Client: The site on my target, an XRE family transcriptional regulator from Campylobacter, features a glutamate flanked by two aspartates in a loop. I'm starting from an antibody Fv.

Target: MQSFKWQISKRLKQAMRERDIDNLTLVRRTDELYSRSHPGHDEDMRAEVYTVLDEYAPNVDIEIFDLVCKILDVKIELGKDA

Starting Fv: VH: EVQLVESGGGLVQPGGSLRLSCAASGYISSSIQIHWVRQAPGKGLEWIGGIKLSNGETIFSPKFKGRFTISADTSKNTAYLQMNSLRAEDTAVYYCARTRGTGIFNYWGQGTLVTVSS VL: DIQMTQSPSSLSASVGDRVTITCRASSSDFDGSVHWYQQKPGKAPKLLIYSAKYLRSGVPSRFSGSRSGTDFTLTISSLQPEDFATYYCQQYYSGITFGQGTKVEIK

Structure prediction before any mutation:
Amino acid sequence: MQSFKWQISKRLKQAMRERDIDNLTLVRRTDELYSRSHPGHDEDMRAEVYTVLDEYAPNVDIEIFDLVCKILDVKIELGKDA
Amino acid sequence: EVQLVESGGGLVQPGGSLRLSCAASGYISSSIQIHWVRQAPGKGLEWIGGIKLSNGETIFSPKFKGRFTISADTSKNTAYLQMNSLRAEDTAVYYCARTRGTGIFNYWGQGTLVTVSS
Amino acid sequence: DIQMTQSPSSLSASVGDRVTITCRASSSDFDGSVHWYQQKPGKAPKLLIYSAKYLRSGVPSRFSGSRSGTDFTLTISSLQPEDFATYYCQQYYSGITFGQGTKVEIK
């Protein structure tokens, strides 16, 4: 069975194709949004964005994950109790 | 600019205790974790554990849980490794390293040497 | 705990050689990724590759990484004098573990 992270990463990459957004553009937009709430931030966030996109990288920076979802207009909703 | 500086290493007798410090500079956010990794002379890297600076949550290698503890002082952006009941095999260079929770250690300190010897 | 076994433990090579180092996870259920570090004597490790295949900014393109199942490979396409070092793989799927290291020495 494919993990939840695997499925989400595949969906995010599909959203990138739908919007014609490449990896470096996504990094740039993520950094712009992150910097607004983190004024003093001067780090390259490429690794953090790439781990969100990588279906084999289960550990992510959750704030970066949230920003990537917002940029790509991907909404993640919790299902009803099983 | 991100920098990590370890301190507190030195010579200690078996059975003794020592506290190492890792002072972090540069941008600090709620996702930042500091981890401790040691390297015995001529040996490989061995993960000890880590701490999230913002809230003090820790994770440990099962090998070290009990004898070693990790803490942080968020006002100083500093993590600590408390080592108790030290043995000769704990002789190593102790590094700290930083991640944003991804497990990618893109910043390391210079290391501090701990020698456990009679 | 997931153990990472590197092969070979050491190798001798000449400048210009293609060098391949492998890292294998102990469990076939391993569903994580691997990061690669270079360490020179007396220095802290330095990140080369994250998530199996992405180069850290500033790392020369002669370095590459790949995955096949639970086997991970670091390749140096044309070894340079500054590449003589020890290389470690590292996982963060279940706890954190490093491979035992691969020392690359001048022939």

Consultant: Every structure and binding effect here comes from computation, not measurement. That glutamate is E43. Heavy and light chain residues take H: and L:, target residues have no prefix, and numbering runs sequentially along each chain, not by an antibody scheme.

Client: In CDR-H3, H:R100 forms salt bridges with E43 and D61 and a hydrogen bond with Y34. Any binding benefit from H:R100Y?

Consultant: None. It's a predicted liability. Tyrosine hydrogen-bonds to E43 and lies against M45 and E48, but both salt bridges go. This acidic patch probably wants a positive charge.

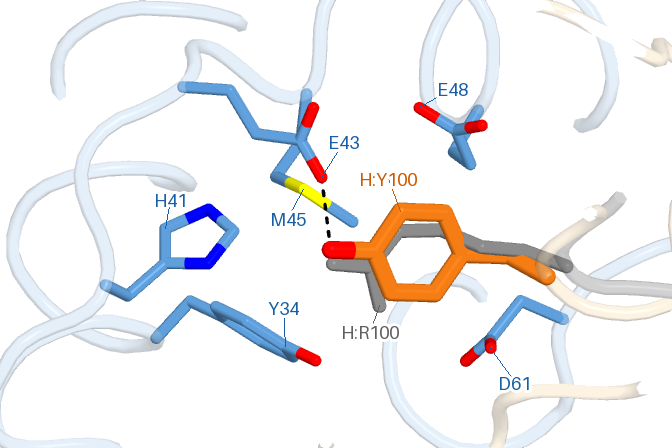
H:R100Y near Y34, E43 and D61, with the old side chain gray, the new one orange and target residues blue. Dashes in these pictures mark polar contacts in a single prediction; the text goes by what most predictions agree on, which may be fewer bonds.

Client: H:Y27, in CDR-H1, rests against H38, G40 and H41. How would binding shift with H:Y27E?

Consultant: It's predicted to strengthen, so this becomes the working design. Glutamate hydrogen-bonds to Y34 and H41, which apparently outweighs sitting near the like charges of D42 and E43.

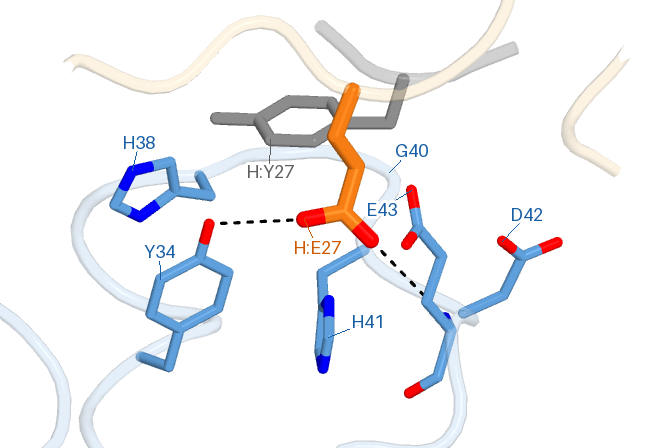
H:Y27E with Y34, H41, D42 and E43.

Client: I'm thinking about H:I104N, L:D31G, L:S33G and L:S57G together. The old residues only graze the target: H:I104 at A47 and T51, L:D31 at S3 and Y56, L:S33 at Y56 and P58, L:S57 at D44. Worth it?

Consultant: Probably not; binding is predicted to fall sharply. The replacements make faint contact at most, L:R67 loses Y56, and H:E27 fits less closely. Three new glycines may loosen the light chain loops, but no single mutation can be blamed.

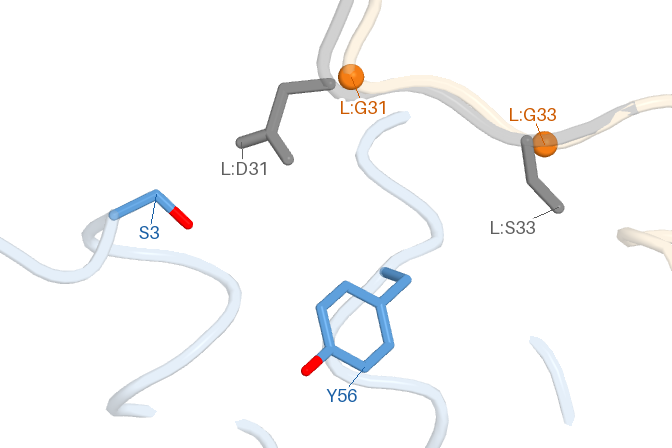
L:D31G and L:S33G with S3 and Y56.

Client: H:S29 hydrogen-bonds to E63. Which way does binding move with H:S29Y?

Consultant: Downward, in the prediction. The ring reaches Y34 and H38, but the E63 bond goes and H:E27 loses its hold on H41 and E43. In this version of the loop, the two side chains may compete for room.

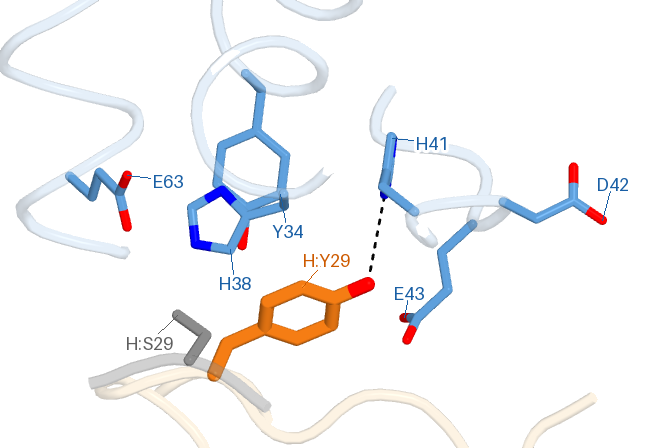
H:S29Y with Y34, H38, H41 and E63.

Client: L:Y54, in CDR-L2, leans on Y50 and D54, while L:Y93 brushes P58 and N59. If L:Y54F and L:Y93S were the only differences, would binding remain the same?

Consultant: Yes, about the same is expected, so the working design stands. Phenylalanine keeps Y50 but loses D54, serine still skims N59, and H:S29 gains a hydrogen bond to Y34. The ring at L:54 seems more useful than its hydroxyl.

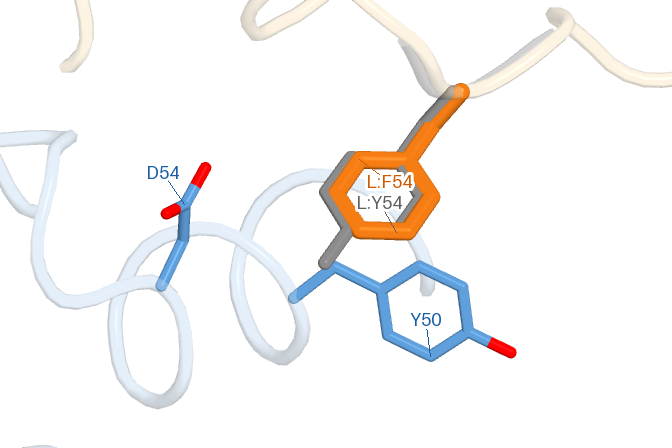
L:Y54F with Y50 and D54.

Client: Any benefit from pairing L:Y54F with H:Y107E, where the CDR-H3 tyrosine just touches E43?

Consultant: No, a loss is predicted. L:F54 again keeps only Y50, and H:E107 finds no lasting contact. H:V2 leaves E43, while H:E27 trades its Y34 bond for one to the D42 backbone. Since L:Y54F was tolerated last round, I suspect the added negative charge near E43.

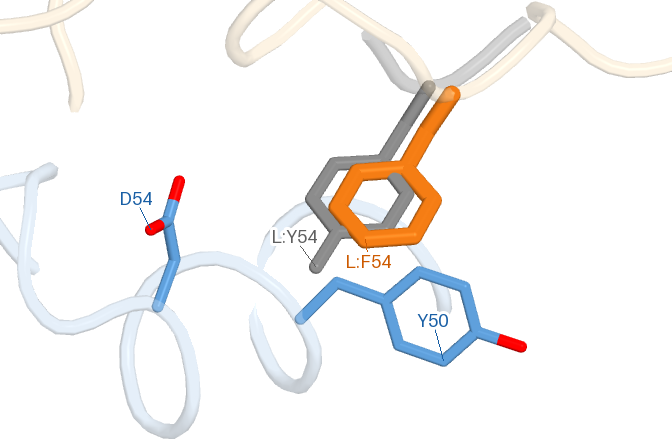
L:Y54F, from the pair with H:Y107E, beside Y50 and D54.

Client: In the working design, H:R100 bonds to Y34, pairs with E43 and contacts M45, E48 and D61. How would H:R100P shift binding?

Consultant: It would likely weaken greatly. No reliable binding arrangement emerges, so I can't describe new contacts. Proline removes the charge and constrains the backbone, which may distort CDR-H3.

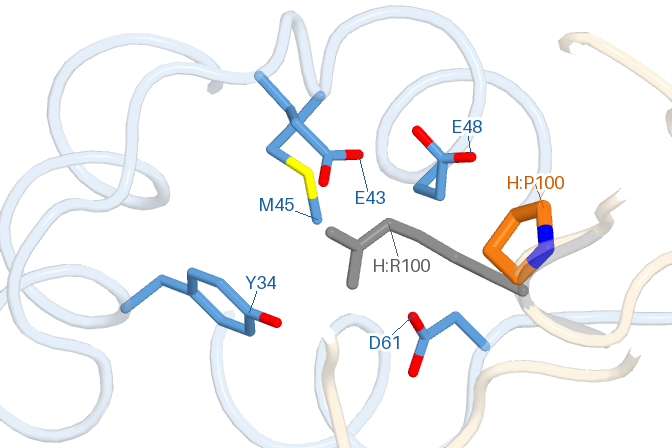
H:R100P laid onto the earlier design's pose, with Y34, E43, E48 and D61.

Client: H:S31 hydrogen-bonds to D61. Is H:S31H worth it?

Consultant: Probably not; weaker binding is predicted. Histidine sits against D61 and I62 without that bond, and H:E27 loses close contact with H41 and E43. The larger side chain may displace CDR-H1.

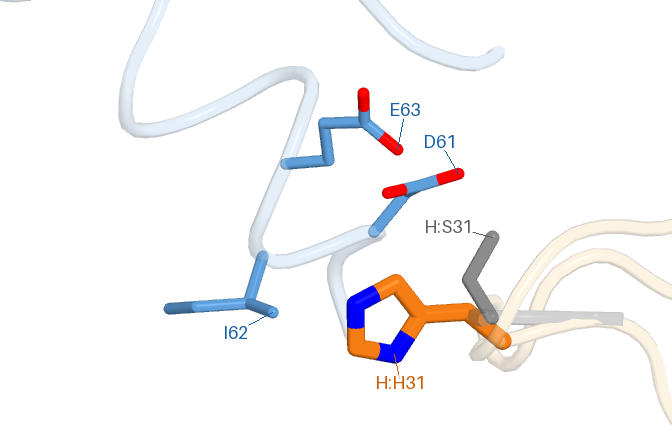
H:S31H with D61, I62 and E63.

Client: H:R98 forms a salt bridge with E43, L:Y50 covers A47 and Y50, L:Y54 meets Y50 and D54, and L:S57 grazes D44. Which direction for H:R98Y, L:Y50N, L:Y54E and L:S57L combined?

Consultant: Steeply downward, with no trustworthy complex predicted. Losing a salt bridge and both rings beside the target's Y50 could explain it, though their shares can't be separated.

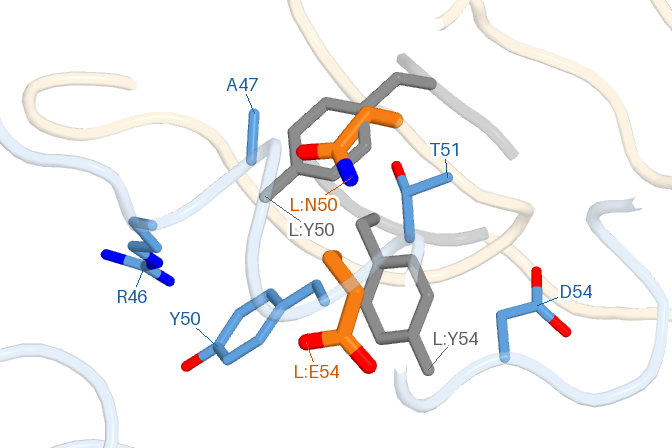
L:Y50N and L:Y54E with A47, Y50 and D54.

Client: With only L:Y93S, at that light contact with P58 and N59, would binding remain the same?

Consultant: Yes, essentially no change is predicted, and we keep the tyrosine. Serine retains only a faint touch on N59, so this CDR-L3 ring probably contributes little here.

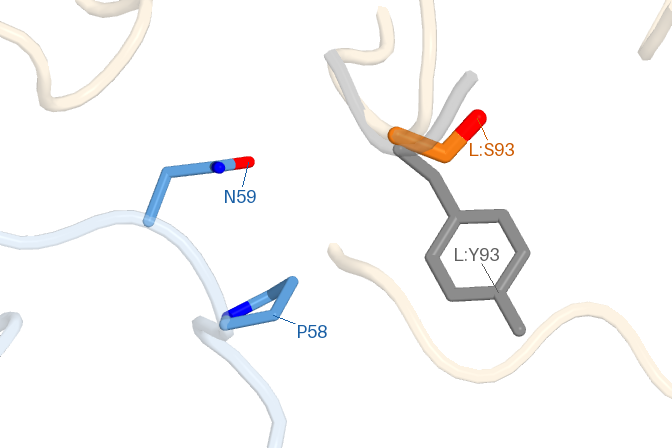
L:Y93S with P58 and N59.

Client: Any benefit from H:S29Y with H:R100P, replacing the serine bonded to E63 and the arginine paired with E43?

Consultant: None. It's a major predicted liability, and the binder's placement is uncertain. Each mutation was unfavorable alone, and the proline by itself was enough to unsettle the modelled complex.

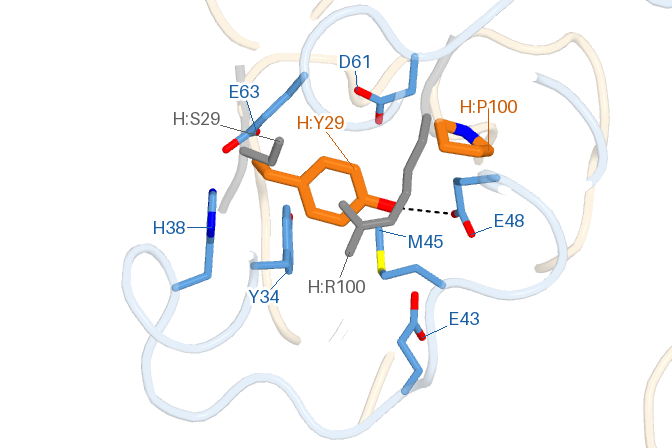
H:R100P and H:S29Y with Y34, E43, D61 and E63.

Client: Back to H:S31 and its hydrogen bond with D61. How would binding shift with H:S31R?

Consultant: It would likely weaken a great deal. Arginine does form a salt bridge with D61 and touch I62, and L:S57 gains a bond to D44. But H:R100 loses D61, and H:E27 slips from H41 and E43. As with histidine, bulk seems costly here, even with a complementary charge.

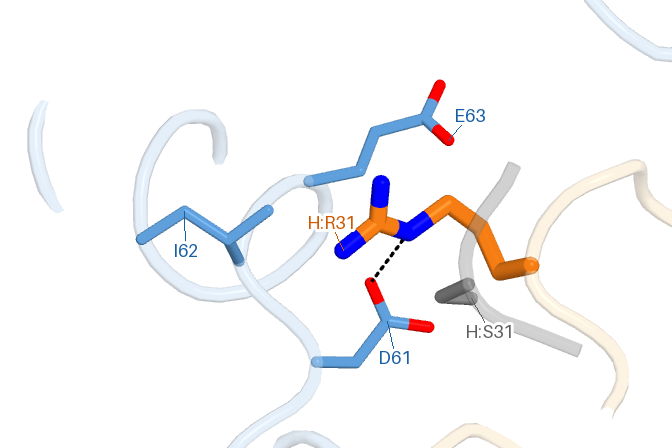
H:S31R with D61, I62 and E63.

Client: What about H:S29V, H:G101F, L:S33K and L:Y92D? H:S29 bonds to E63, H:G101 skims N59 and V60, L:S33 skims Y56 and P58, and L:Y92 rests on N59. Worth it?

Consultant: Probably not; a large drop is predicted, without a dependable structure. Phenylalanine or lysine might crowd places where small residues approach the target, but this round can't identify the cause.

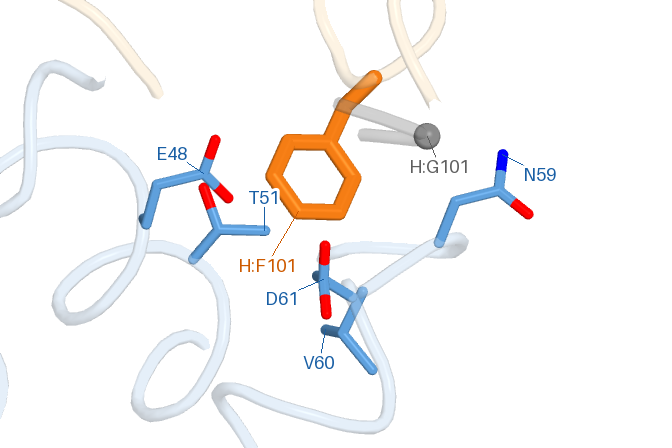
H:G101F with E48, T51, N59 and V60.

Client: H:N106, in CDR-H3, has no stable contact, and L:Y92 lies against N59. Which direction for H:N106Q with L:Y92D?

Consultant: Upward: binding is predicted to improve, and both join the working design. Glutamine, one carbon longer, reaches E48 with a hydrogen bond. L:D92 makes backbone and side-chain hydrogen bonds with N59, and L:Y93 settles against P58. These polar matches plausibly explain the gain, though neither mutation is tested alone.

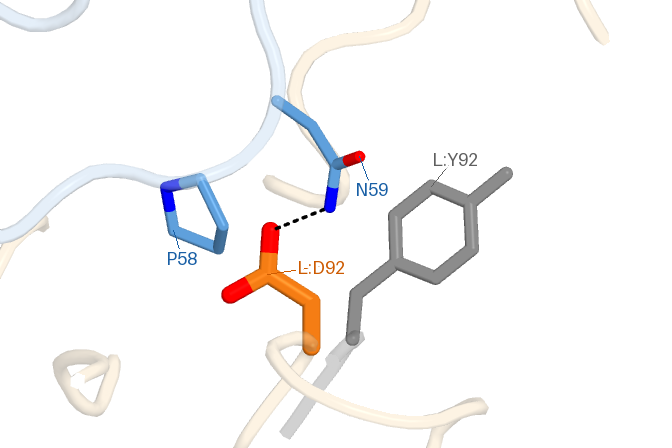
L:Y92D with P58 and N59.

Client: Now H:E27 bonds to Y34 and H41, H:S29 only brushes Y34 and E63, H:S31 bonds to D61, and H:I32 has no lasting contact. With H:E27Y, H:S29Y, H:S31T and H:I32A, would binding remain the same?

Consultant: No, it's predicted to increase, and all four are carried forward. H:Y27 returns to G40 and H41. H:Y29 nestles against Y34, H41 and E43, hydrogen-bonding to H41 and the backbone of D42 and E43. H:T31 keeps the D61 bond and touches E63, while H:A32 stays out of contact.

Nearby, H:E1 bonds to D42 and H:S30 to E63. H:V2 leaves E43, and H:R100 gives up Y34 and E43 for a salt bridge with E48. H:S29Y was unfavorable beside H:E27, so it may need the space that glutamate occupied, but the credit belongs to the set.

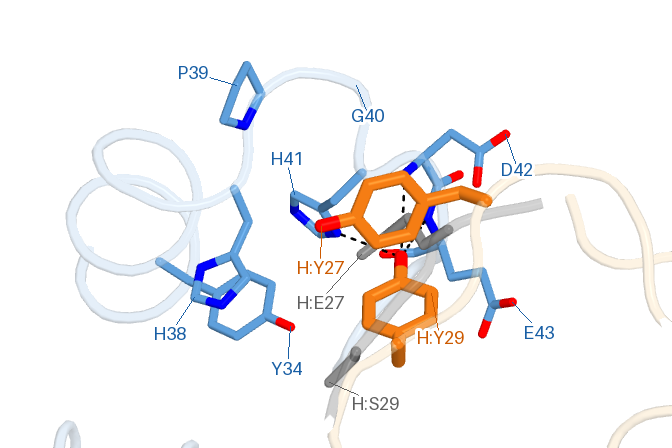
H:E27Y and H:S29Y with Y34, G40, H41, D42 and E43.

Client: Which design is best overall?

Consultant: That one, with a confidently modelled interface and much stronger predicted binding than the start. It carries H:S29Y, H:S31T, H:I32A, H:N106Q and L:Y92D, with the original H:Y27 restored.

Final Fv: VH: EVQLVESGGGLVQPGGSLRLSCAASGYIYSTAQIHWVRQAPGKGLEWIGGIKLSNGETIFSPKFKGRFTISADTSKNTAYLQMNSLRAEDTAVYYCARTRGTGIFQYWGQGTLVTVSS VL: DIQMTQSPSSLSASVGDRVTITCRASSSDFDGSVHWYQQKPGKAPKLLIYSAKYLRSGVPSRFSGSRSGTDFTLTISSLQPEDFATYYCQQDYSGITFGQGTKVEIK

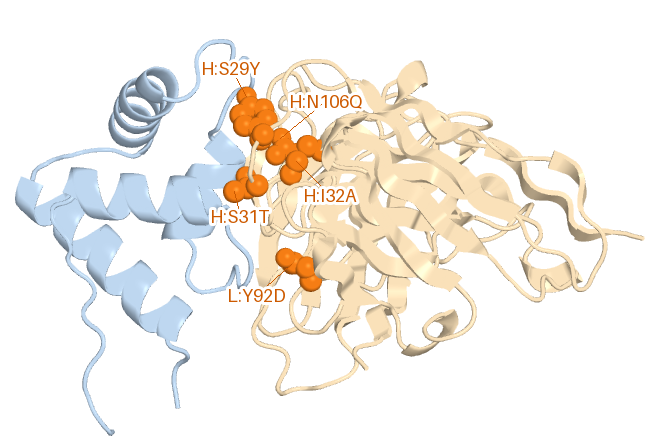
The whole final complex, with the target pale blue, the binder pale orange and side chains that differ from the start as orange spheres.

Client: So what does this target want from a binder?

Consultant: The predictions favor arginines facing its acidic residues: H:R100 at E48 and D61, and H:R98 at E43. They favor a small hydroxyl side chain at H:31 for D61, and hydrogen-bonding partners at H:106 for E48 and L:92 for N59. Aromatic rings at L:50 and L:54 suit the target's Y50, whereas L:93 is more forgiving. Around H41, choose H:27 and H:29 together: glutamate with serine, or two tyrosines as in the best design.

They disfavor replacing H:R100, especially with proline, and putting bulk at H:31. Less certainly, avoid an acid at H:107 and several new glycines in the light chain loops. On this acidic surface, an extra salt bridge seems not to pay if it displaces neighboring contacts.